# A nanobody against a CdiI immunity protein domain

The target is a CdiI immunity protein domain-containing protein, possibly one domain of it: MFGGAEEALLSYKKTETAQEQQEMIKEIQSLIDSSYNENELQRIILDDIDCNYYYPNEWSSSKDWLVHMLFILKNS

The starting binder is a 119-residue nanobody (VHH): QVQLVESGGGLVQAGGSLRLSCTASGRTSSIYAMAWFRQAPGKEREFLATVSWSSGSTYYMDSVKGRFTISRDKGKNTVYLQMDSLKPEDTAVYYCTAVSLGPSYYEYWGQGTQVTVSS

The two are predicted to dock like this:
């Protein structure tokens, strides 16, 4: 585990194009709207979003974490 | 549909405090989280803090941690932002936002309230 989740997301945002950021936002929104249960969401987020941050240690709800990611990514 | 109304903005001297309120009305039963953003003239919009509606868990960006406190009153469908030790650089329009999941994701924004911090 390196730094906080916020530092990882902000670093990711700095290196991504506007198009790549928008695609990530859409993926996160799709997961929030899904019918996946907590276990399924954890697997998808840790495998597919390629985040080297193990959020379940600090976040008990994957949807809480996803909404938090959206707030950080929507800094204009 | 959810409507958000901010209040509590105004003019304050540096070092002073203000408490912002944002009350949600309409279809509020699916509110999942509420948050505060701000935007100063000529600058990009900045996320400040959020509170989870059910758990009450809070999160702050480093720029405001220790000076600003977010809280909620579920009974009044209201989120607050207590702003202490205000600086001229805190001058901005402050926006309340709400996210609802019921089950679809929707995002709502208030009209904003002006905060002006004079030196």
């Amino acid at each position: 585990m390196f730094g906080g989740a916020e530092e990882a997301l902000l670093s990711y945002k700095k290196t991504e194009t506007a198009q790549e950021q928008q695609e990530m936002i859409k993926e996160i929104q799709s997961l929030i709207d899904s019918s996946y249960n907590e276990n399924e969401l954890q697997r998808i987020i840790l495998d597919d979003i390629d985040c080297n941050y193990y959020y379940p240690n600090e976040w008990s709800s994957s949807k809480d974490w996803l909404v938090h990611m959206l707030f950080i990514l929507k800094n204009s | 549909q959810v409507q958000l109304v901010e209040s509590g903005g105004g003019l304050v001297q540096a070092g002073g405090s203000l408490r912002l309120s944002c009350t949600a009305s309409g279809r509020t039963s699916s509110i999942y989280a509420m948050a505060w953003f701000r935007q100063a003239p000529g600058k990009e919009r900045e996320f400040l803090a959020t509170v989870s509606w059910s758990s009450g868990s809070t999160y702050y960006m480093d720029s405001v941690k220790g000076r600003f406190t977010i809280s909620r009153d579920k009974g009044k469908n209201t989120v607050y932002l207590q702003m202490d030790s205000l600086k001229p650089e805190d001058t901005a329009v402050y926006y309340c936002t709400a996210v609802s999941l019921g089950p679809s994701y929707y995002e709502y924004w208030g009209q904003g309230t002006q905060v002006t911090v004079s030196s």

The site is mostly helical. It offers hydrophobic side chains (the target's L9, L10, I32, V67, L70, F71 and I72) among polar and charged ones (E6, K63, D64, H68, K74 and N75), with W59 on a nearby loop. The nanobody meets it with all three CDR loops and some framework. Both chains are numbered sequentially, without an antibody numbering scheme.

Every structure and outcome here is a computed prediction, and none is an experimental measurement. Each step makes two substitutions in the running best, and they are carried forward only if the variant surpasses it.

## 1. T50N/P103K

The binder's T50, in CDR2, rests against the target's F71, while P103 in CDR3 only grazes the target's I32 and D33. The variant comes out behind in the prediction and cannot be placed reliably on the target. A more polar amide may suit F71 poorly, or losing proline may loosen CDR3.

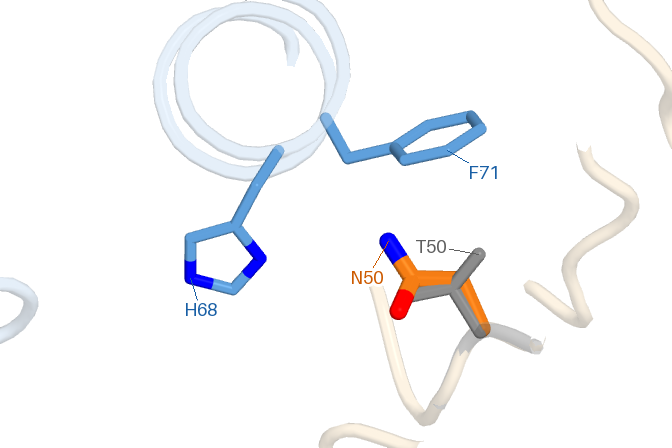
T50N near the target's H68 and F71, with the variant laid onto the earlier pose (old side chain gray, new one orange, target residues blue). Only one of the repeated predictions is pictured each time, with dashes for its possible hydrogen bonds; the description keeps to bonds found in a majority of the models.

## 2. A35V/Y105Q

A35 in CDR1 touches the target's F71. Y105 in CDR3 lies against the target's Q29, I32 and L70, and hydrogen-bonds to K74 and, through its backbone, to D33. The pair is predicted to be deleterious, and no dependable pose emerges. Glutamine lacks the broad face of a ring, which is a plausible cost, although branched valine could also crowd F71.

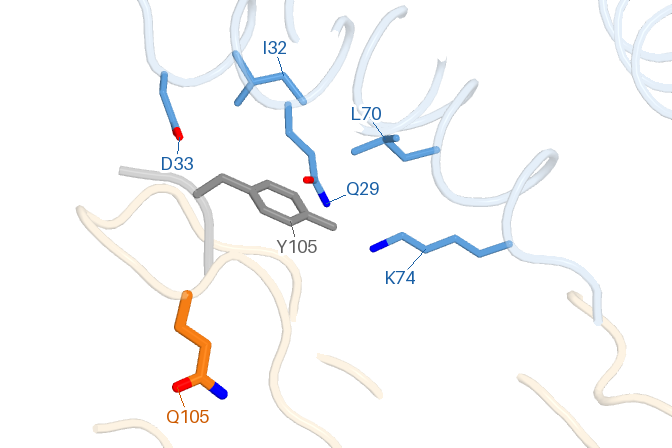
Y105Q, laid onto the earlier pose, with the target's Q29, I32, D33, L70 and K74.

## 3. Y32H/A35M

In CDR1, Y32 hydrogen-bonds to the target's S61 and D64 and leans on K63, D64 and V67, while A35 meets F71. The change is predicted to be neutral, so the starting design remains the running best. The binder's H32 keeps a hydrogen bond to D64 and contact with V67, and M35 still reaches F71. The binder's F47 and T50 lose F71 as E107 gains it, suggesting that contacts are mostly redistributed.

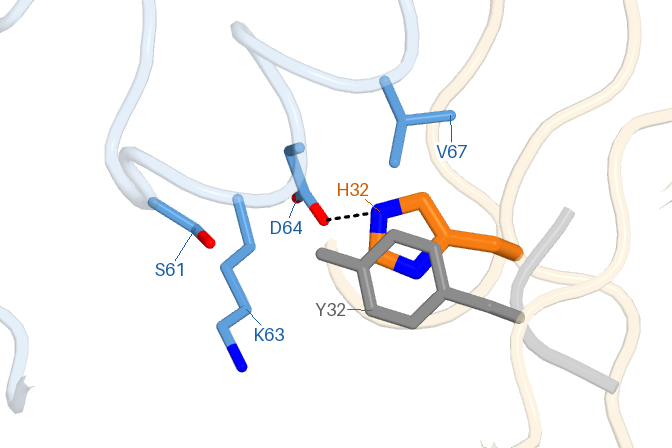
Y32H beside the target's S61, K63, D64 and V67.

## 4. S104T/Y105A

S104 in CDR3 brushes the target's D33, and its neighbor Y105 spans the target's Q29, I32 and L70. The variant is inferior by the score, and its placement is uncertain. Alanine removes both the ring and the hydroxyl that reached the target's K74, probably a greater disturbance than the methyl added at position 104.

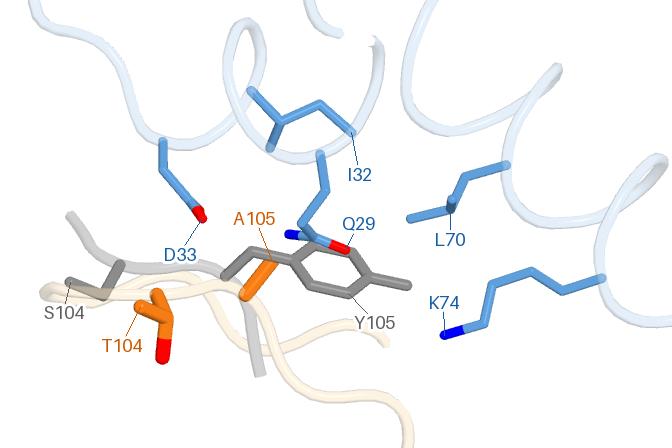
S104T/Y105A with the target's Q29, I32, D33, L70 and K74.

## 5. S55N/S57I

These CDR2 serines contribute little: S55 skims the target's D64, and S57 has no lasting partner. The pair is predicted to be strongly advantageous and becomes the running best.

The pose shifts, and the binder's N55, I57 and S52 all settle against the target's W59. The binder's S54 gains a hydrogen bond to the target's D64, while Y32 loses its hydrogen bonds to that residue. Covering a large tryptophan ring with longer side chains likely explains the gain, though their shares cannot be separated.

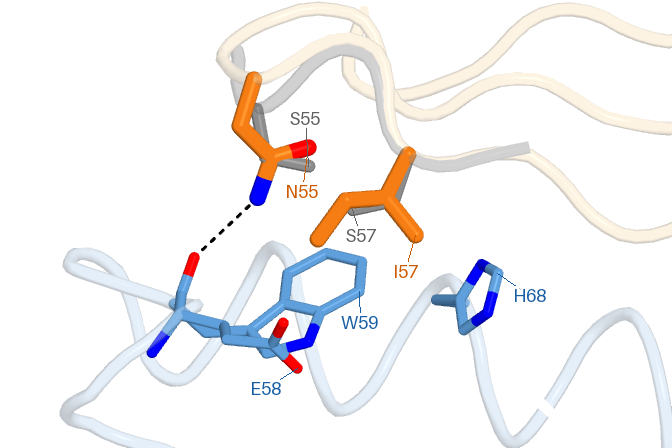
S55N/S57I with the target's E58, W59 and H68, the old binder laid onto the new pose.

## 6. Y32K/T97Y

The binder's Y32 now lies along the target's K63, D64 and V67, and T97 in CDR3 just reaches F71. This variant comes out behind in the prediction. The binder's K32 forms a salt bridge with D64 and Y97 contacts F71, but CDR3 loses three interactions with the target: L101 with V67, Y105 with D33, and the E107 salt bridge with K74. A bulky tyrosine at the loop's base may displace the residues beyond it.

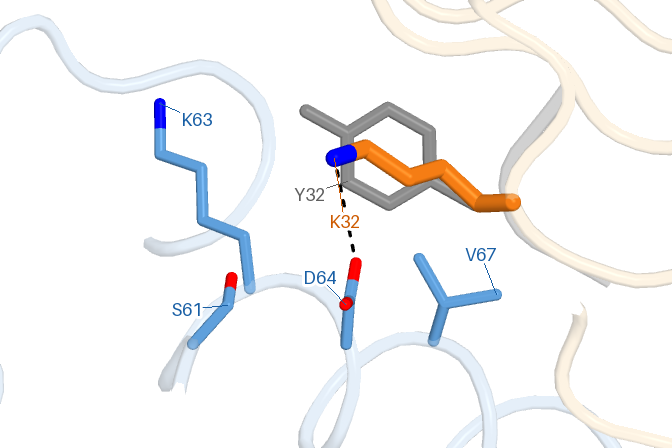
Y32K with the target's S61, K63, D64 and V67.

## 7. N55S/V99L

The binder's N55 sits against the target's W59, and V99 in CDR3 bridges V67 and F71. Together the substitutions are predicted to destabilize the complex. S55 and L99 keep the same partners, while the binder's L101 slips off the target's V67. Leucine may fit less neatly, or serine may cover less of the tryptophan; the contacts do not settle which.

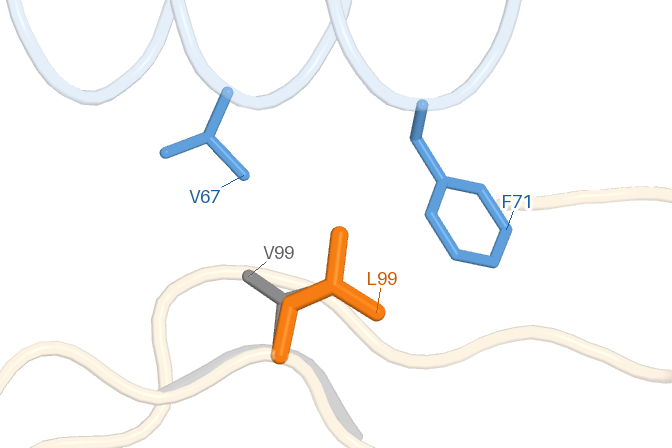
V99L with the target's V67 and F71.

## 8. T58Y/L101I

T58 in CDR2 has only a glancing contact with the target's H68, whereas L101 in CDR3 touches I32, K63 and V67. The pair is predicted to be severely damaging. The binder's Y58 finds no consistent partner, and I101 retains all three of leucine's. These contacts do not explain so large a decline.

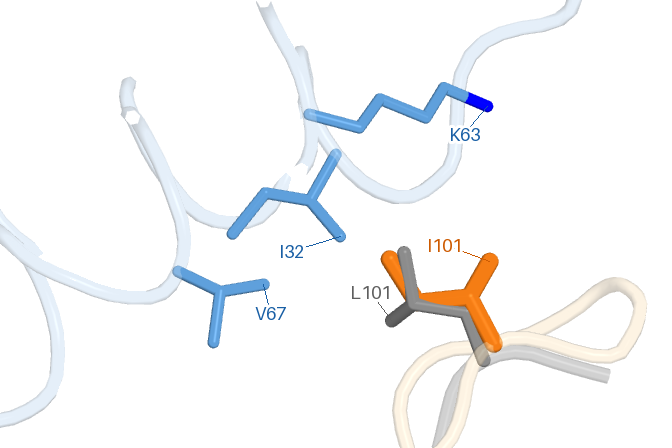
L101I among the target's I32, K63 and V67.

## 9. S104T/Y105K

The binder's S104 is marginally in touch with the target's D33. Y105 still covers the target's Q29, I32 and L70, with a backbone hydrogen bond to D33. The variant falls far behind in the prediction, and neither new residue holds a contact. A flexible, charged lysine is probably a poor stand-in for a ring on this largely hydrophobic patch.

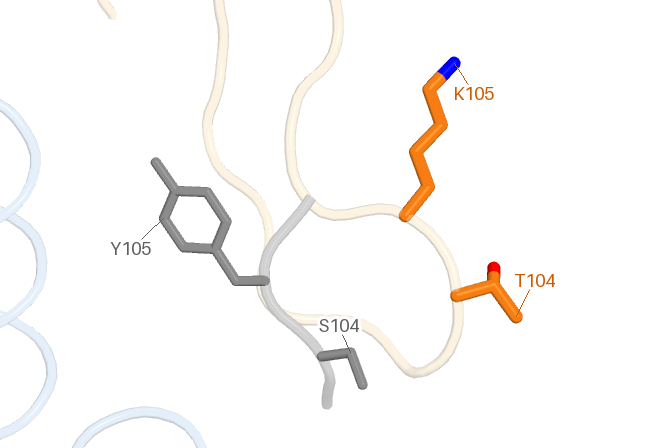
S104T/Y105K, the old binder laid onto the new pose, with no target residue near enough to draw.

## 10. L101Y/E107R

In CDR3, L101 nestles among the target's I32, K63 and V67, while E107 touches F71 and forms a salt bridge with K74. The change is predicted to be highly deleterious, leaving no trustworthy pose. Arginine would turn attraction to K74 into repulsion, and tyrosine may be too large for leucine's place.

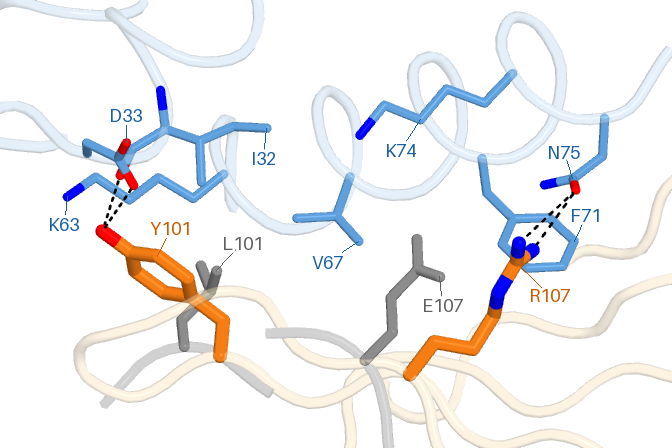
L101Y/E107R with target residues including I32, K63, V67, F71 and K74.

## 11. T50G/T58N

The binder's T50 contacts the target's F71, and T58 lies at the fringe of the target's H68. The variant is far inferior by the score and has no well-defined position on the target. Glycine removes the side chain facing F71 and may also loosen the strand leading into CDR2.

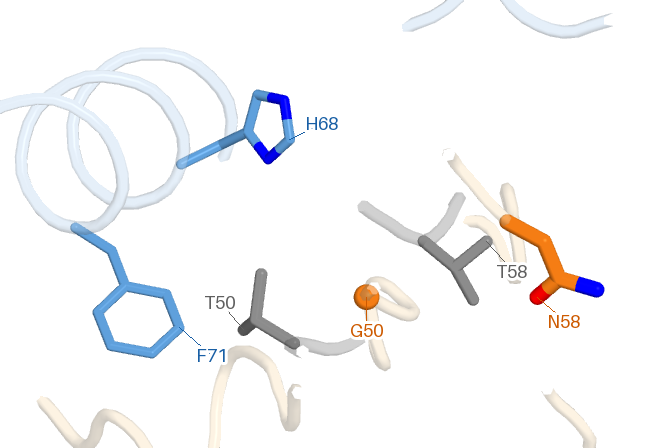
T50G/T58N near the target's H68 and F71.

## 12. Y105N/E107M

The binder's Y105 engages the target's Q29, I32, D33 and L70, and E107 meets F71 and pairs with K74. The substitutions are predicted to destabilize the complex greatly. N105 makes only faint contact with Q29 and D33, while M107 keeps F71 but cannot form the salt bridge. Losing hydrophobic cover and a charge pair together is the likely cause.

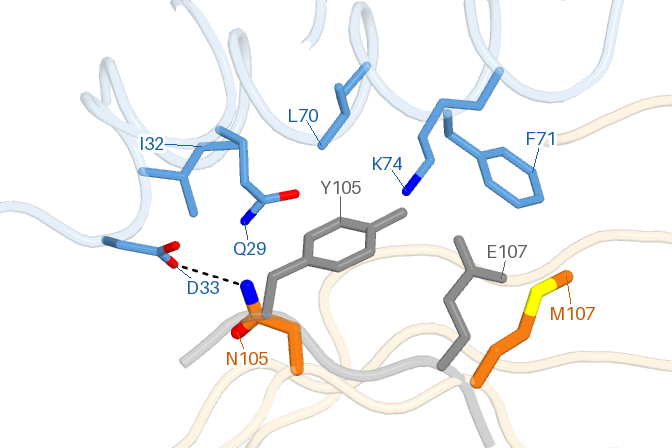
Y105N/E107M with the target's Q29, I32, D33, L70, F71 and K74.

## 13. Y32K/A33E

In CDR1, Y32 rests along the target's K63, D64 and V67, and A33 hardly reaches V67. The variant comes out ahead in the prediction and becomes the running best.

The binder's K32 makes a salt bridge with the target's D64, and E33 lies against H68 and hydrogen-bonds to it. The binder's T50 gains the target's I72, although L101 loses V67 and Y105 loses Q29 and I32. Two complementary polar pairings appear to outweigh these losses. Y32K also appears in step 6, so the opposite outcomes trace to its partner substitutions.

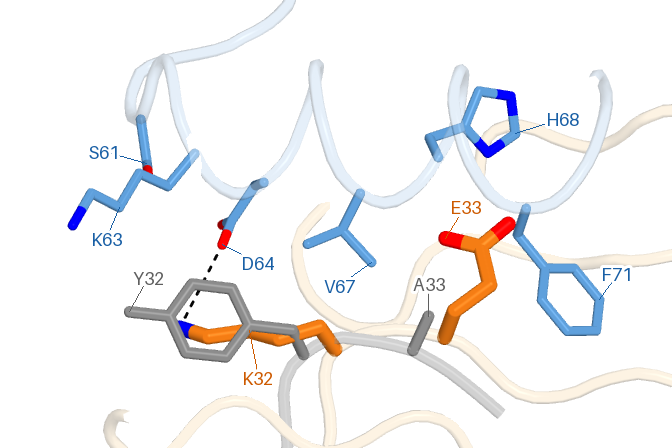
Y32K/A33E with target residues including K63, D64, V67 and H68.

## 14. E33A/I57S

The binder's E33 hydrogen-bonds to the target's H68, and I57 lies against the target's E58 and W59. Restoring both starting residues is predicted to be very damaging. The nanobody adopts a different pose, with A33 grazing the target's I72 and S57 moving to F71 and N75. This suggests that one or both replaced residues help fix the binder's orientation.

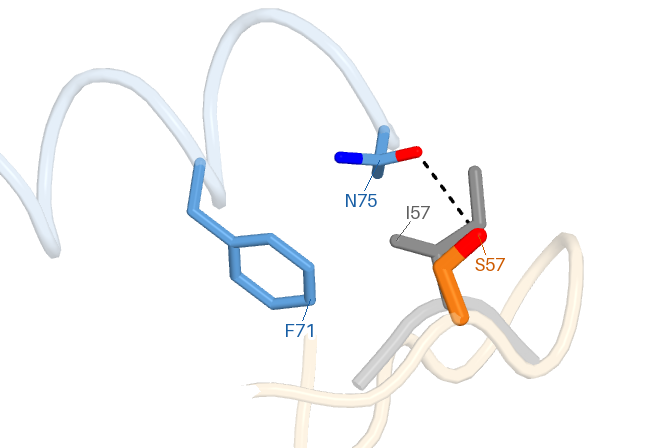
I57S with the target's F71 and N75, the old binder laid onto the new pose.

## 15. T50D/N55G

The binder's T50 touches the target's F71 and I72. N55 leans on the target's W59 and hydrogen-bonds to the backbone of E58. The pair is predicted to be deleterious. D50 trades its hydrophobic contacts for a hydrogen bond to the target's H68, G55 has no regular partner, and the binder's S54 loses its bond to D64. The new hydrogen bond apparently cannot repay what CDR2 gives up.

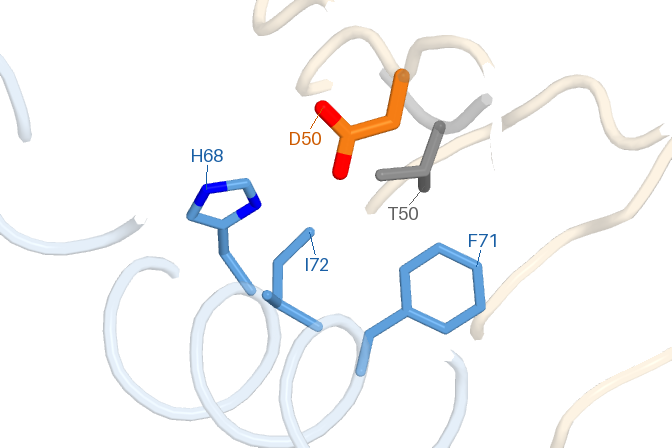
T50D with the target's H68, F71 and I72.

## 16. Y59P/Y105W

The binder's Y59, in CDR2, covers the target's E6, L10 and I72, while Y105 now sits on V67 and L70. The variant comes out well behind in the prediction, by a large margin. P59 retains only E6, W105 meets L70 and K74, and the shifted pose takes the binder's F47 and T50 off the target's F71. Proline probably both uncovers a hydrophobic patch and distorts the strand, obscuring any effect of tryptophan.

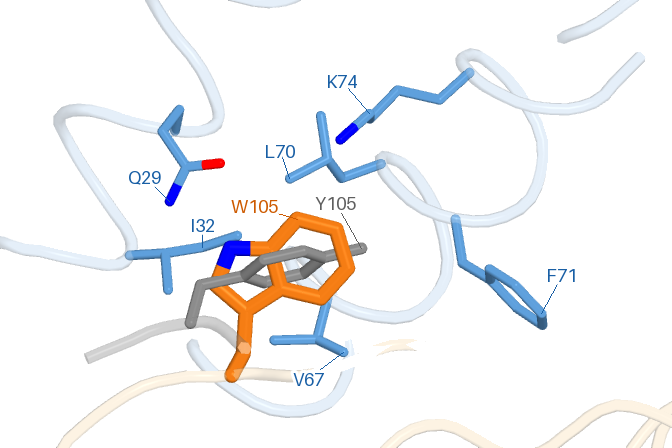
Y105W with target residues including V67, L70, F71 and K74.

## 17. Y59F/T97I

The binder's Y59 contacts the target's E6, L10 and I72, and T97 remains at the edge of F71. The pair is predicted to be highly beneficial and becomes the running best.

The binder's F59 keeps tyrosine's partners and adds the target's L9, while I97 settles against F71. The target's E6 gains a hydrogen bond from the backbone of the binder's Y60 and a salt bridge with framework K65. Each substitution removes a hydroxyl beside hydrophobic surface, which likely makes burial easier. Isoleucine is also more compact than the tyrosine of step 6.

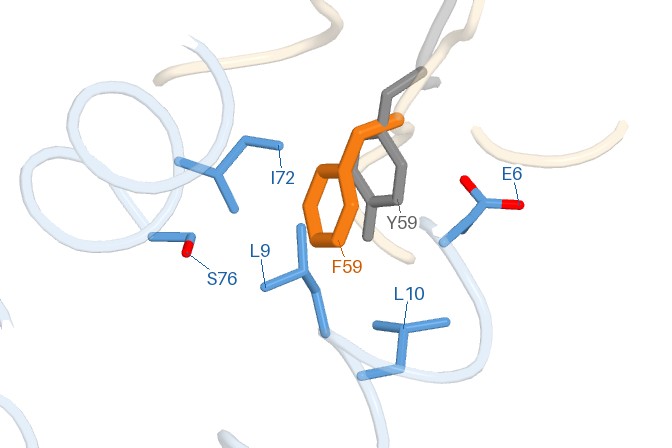
Y59F with the target's E6, L9, L10, I72 and S76.

## 18. F59Q/L101Y

The binder's F59 lies across the target's E6, L9, L10 and I72, and L101 touches I32 and K63. By the score, the variant is greatly inferior. Q59 hydrogen-bonds to the target's H68 but leaves both leucines. Y101 reaches the target's V67 and bonds to the backbone of I32, while the binder's T50 loses F71 and I72. Again, new hydrogen bonds seem a poor exchange for hydrophobic contact.

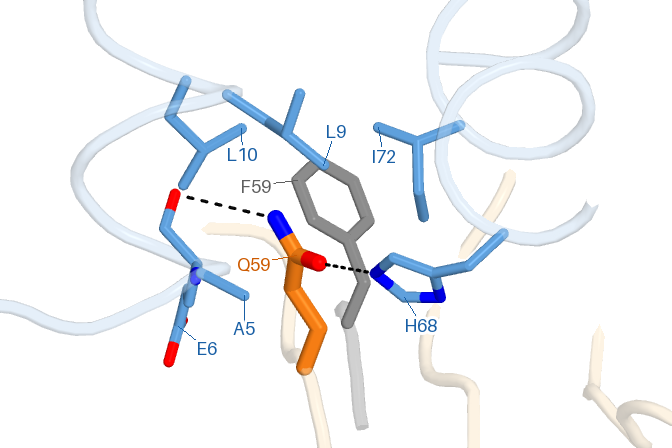
F59Q with target residues including E6, L9, L10, H68 and I72.

## 19. E33M/S54D

The binder's E33 and S54 hydrogen-bond to the target's H68 and D64, respectively. Replacing them is predicted to destabilize the complex severely. M33 spreads over the target's V67, H68 and F71 without the hydrogen bond, and D54 brings a negative charge close to D64. Repulsion is a likely contributor, alongside the loss of both bonds.

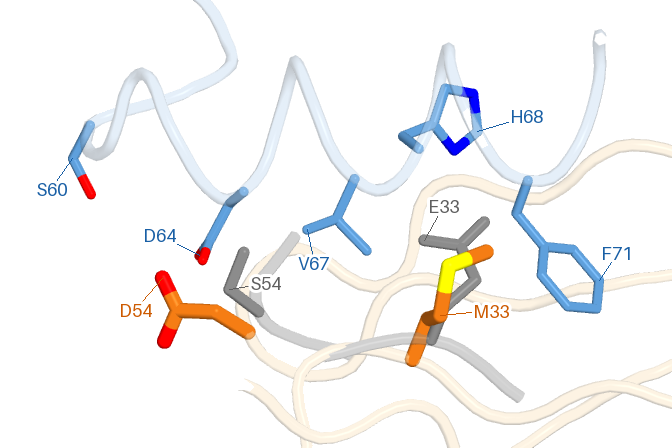
E33M/S54D with the target's S60, D64, V67, H68 and F71.

## The resulting design

The best design overall comes from step 17 and carries Y32K/A33E/S55N/S57I/Y59F/T97I. It is far superior to the start by the score, and its interface is predicted with confidence.

Its sequence is: QVQLVESGGGLVQAGGSLRLSCTASGRTSSIKEMAWFRQAPGKEREFLATVSWSNGITFYMDSVKGRFTISRDKGKNTVYLQMDSLKPEDTAVYYCIAVSLGPSYYEYWGQGTQVTVSS

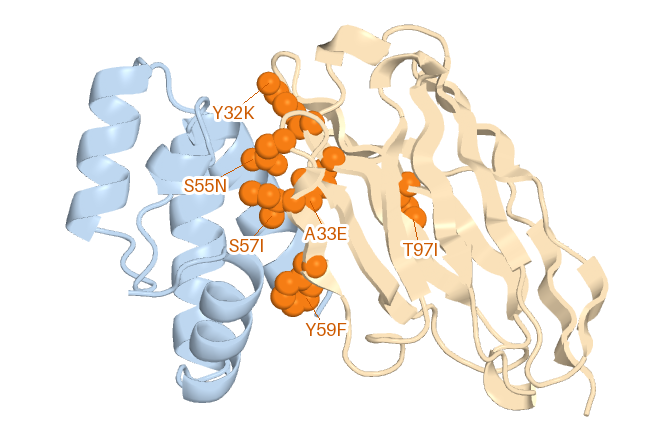
The whole final complex, with the target pale blue, the binder pale orange and side chains that differ from the start as orange spheres.

## What this target wants from a binder

The predictions favor a close, largely nonpolar fit around the target's F71, supplied by the binder's A35, F37, F47, T50, I97, V99 and E107. They also favor covering two flanking patches: the target's W59 with the binder's N55 and I57, and the target's L9, L10 and I72 with phenylalanine at binder position 59. In CDR3, L101 against the target's I32 and Y105 against L70 are worth keeping, since every variant that replaces either falls behind.

Around this core, the favored polar residues complement their partners. The binder's K32 and S54 meet the target's D64, E33 meets H68, K65 meets E6, and E107 meets K74.

The predictions disfavor like charges beside the target's D64 or K74, and glycine, asparagine or aspartate at binder position 50. They also disfavor losing the ring at binder position 59 or 105, and tyrosine at 97 or 101. Because substitutions come in pairs, each single-residue preference is an inference, but an added hydrogen bond repeatedly fails to make up for lost hydrophobic contact.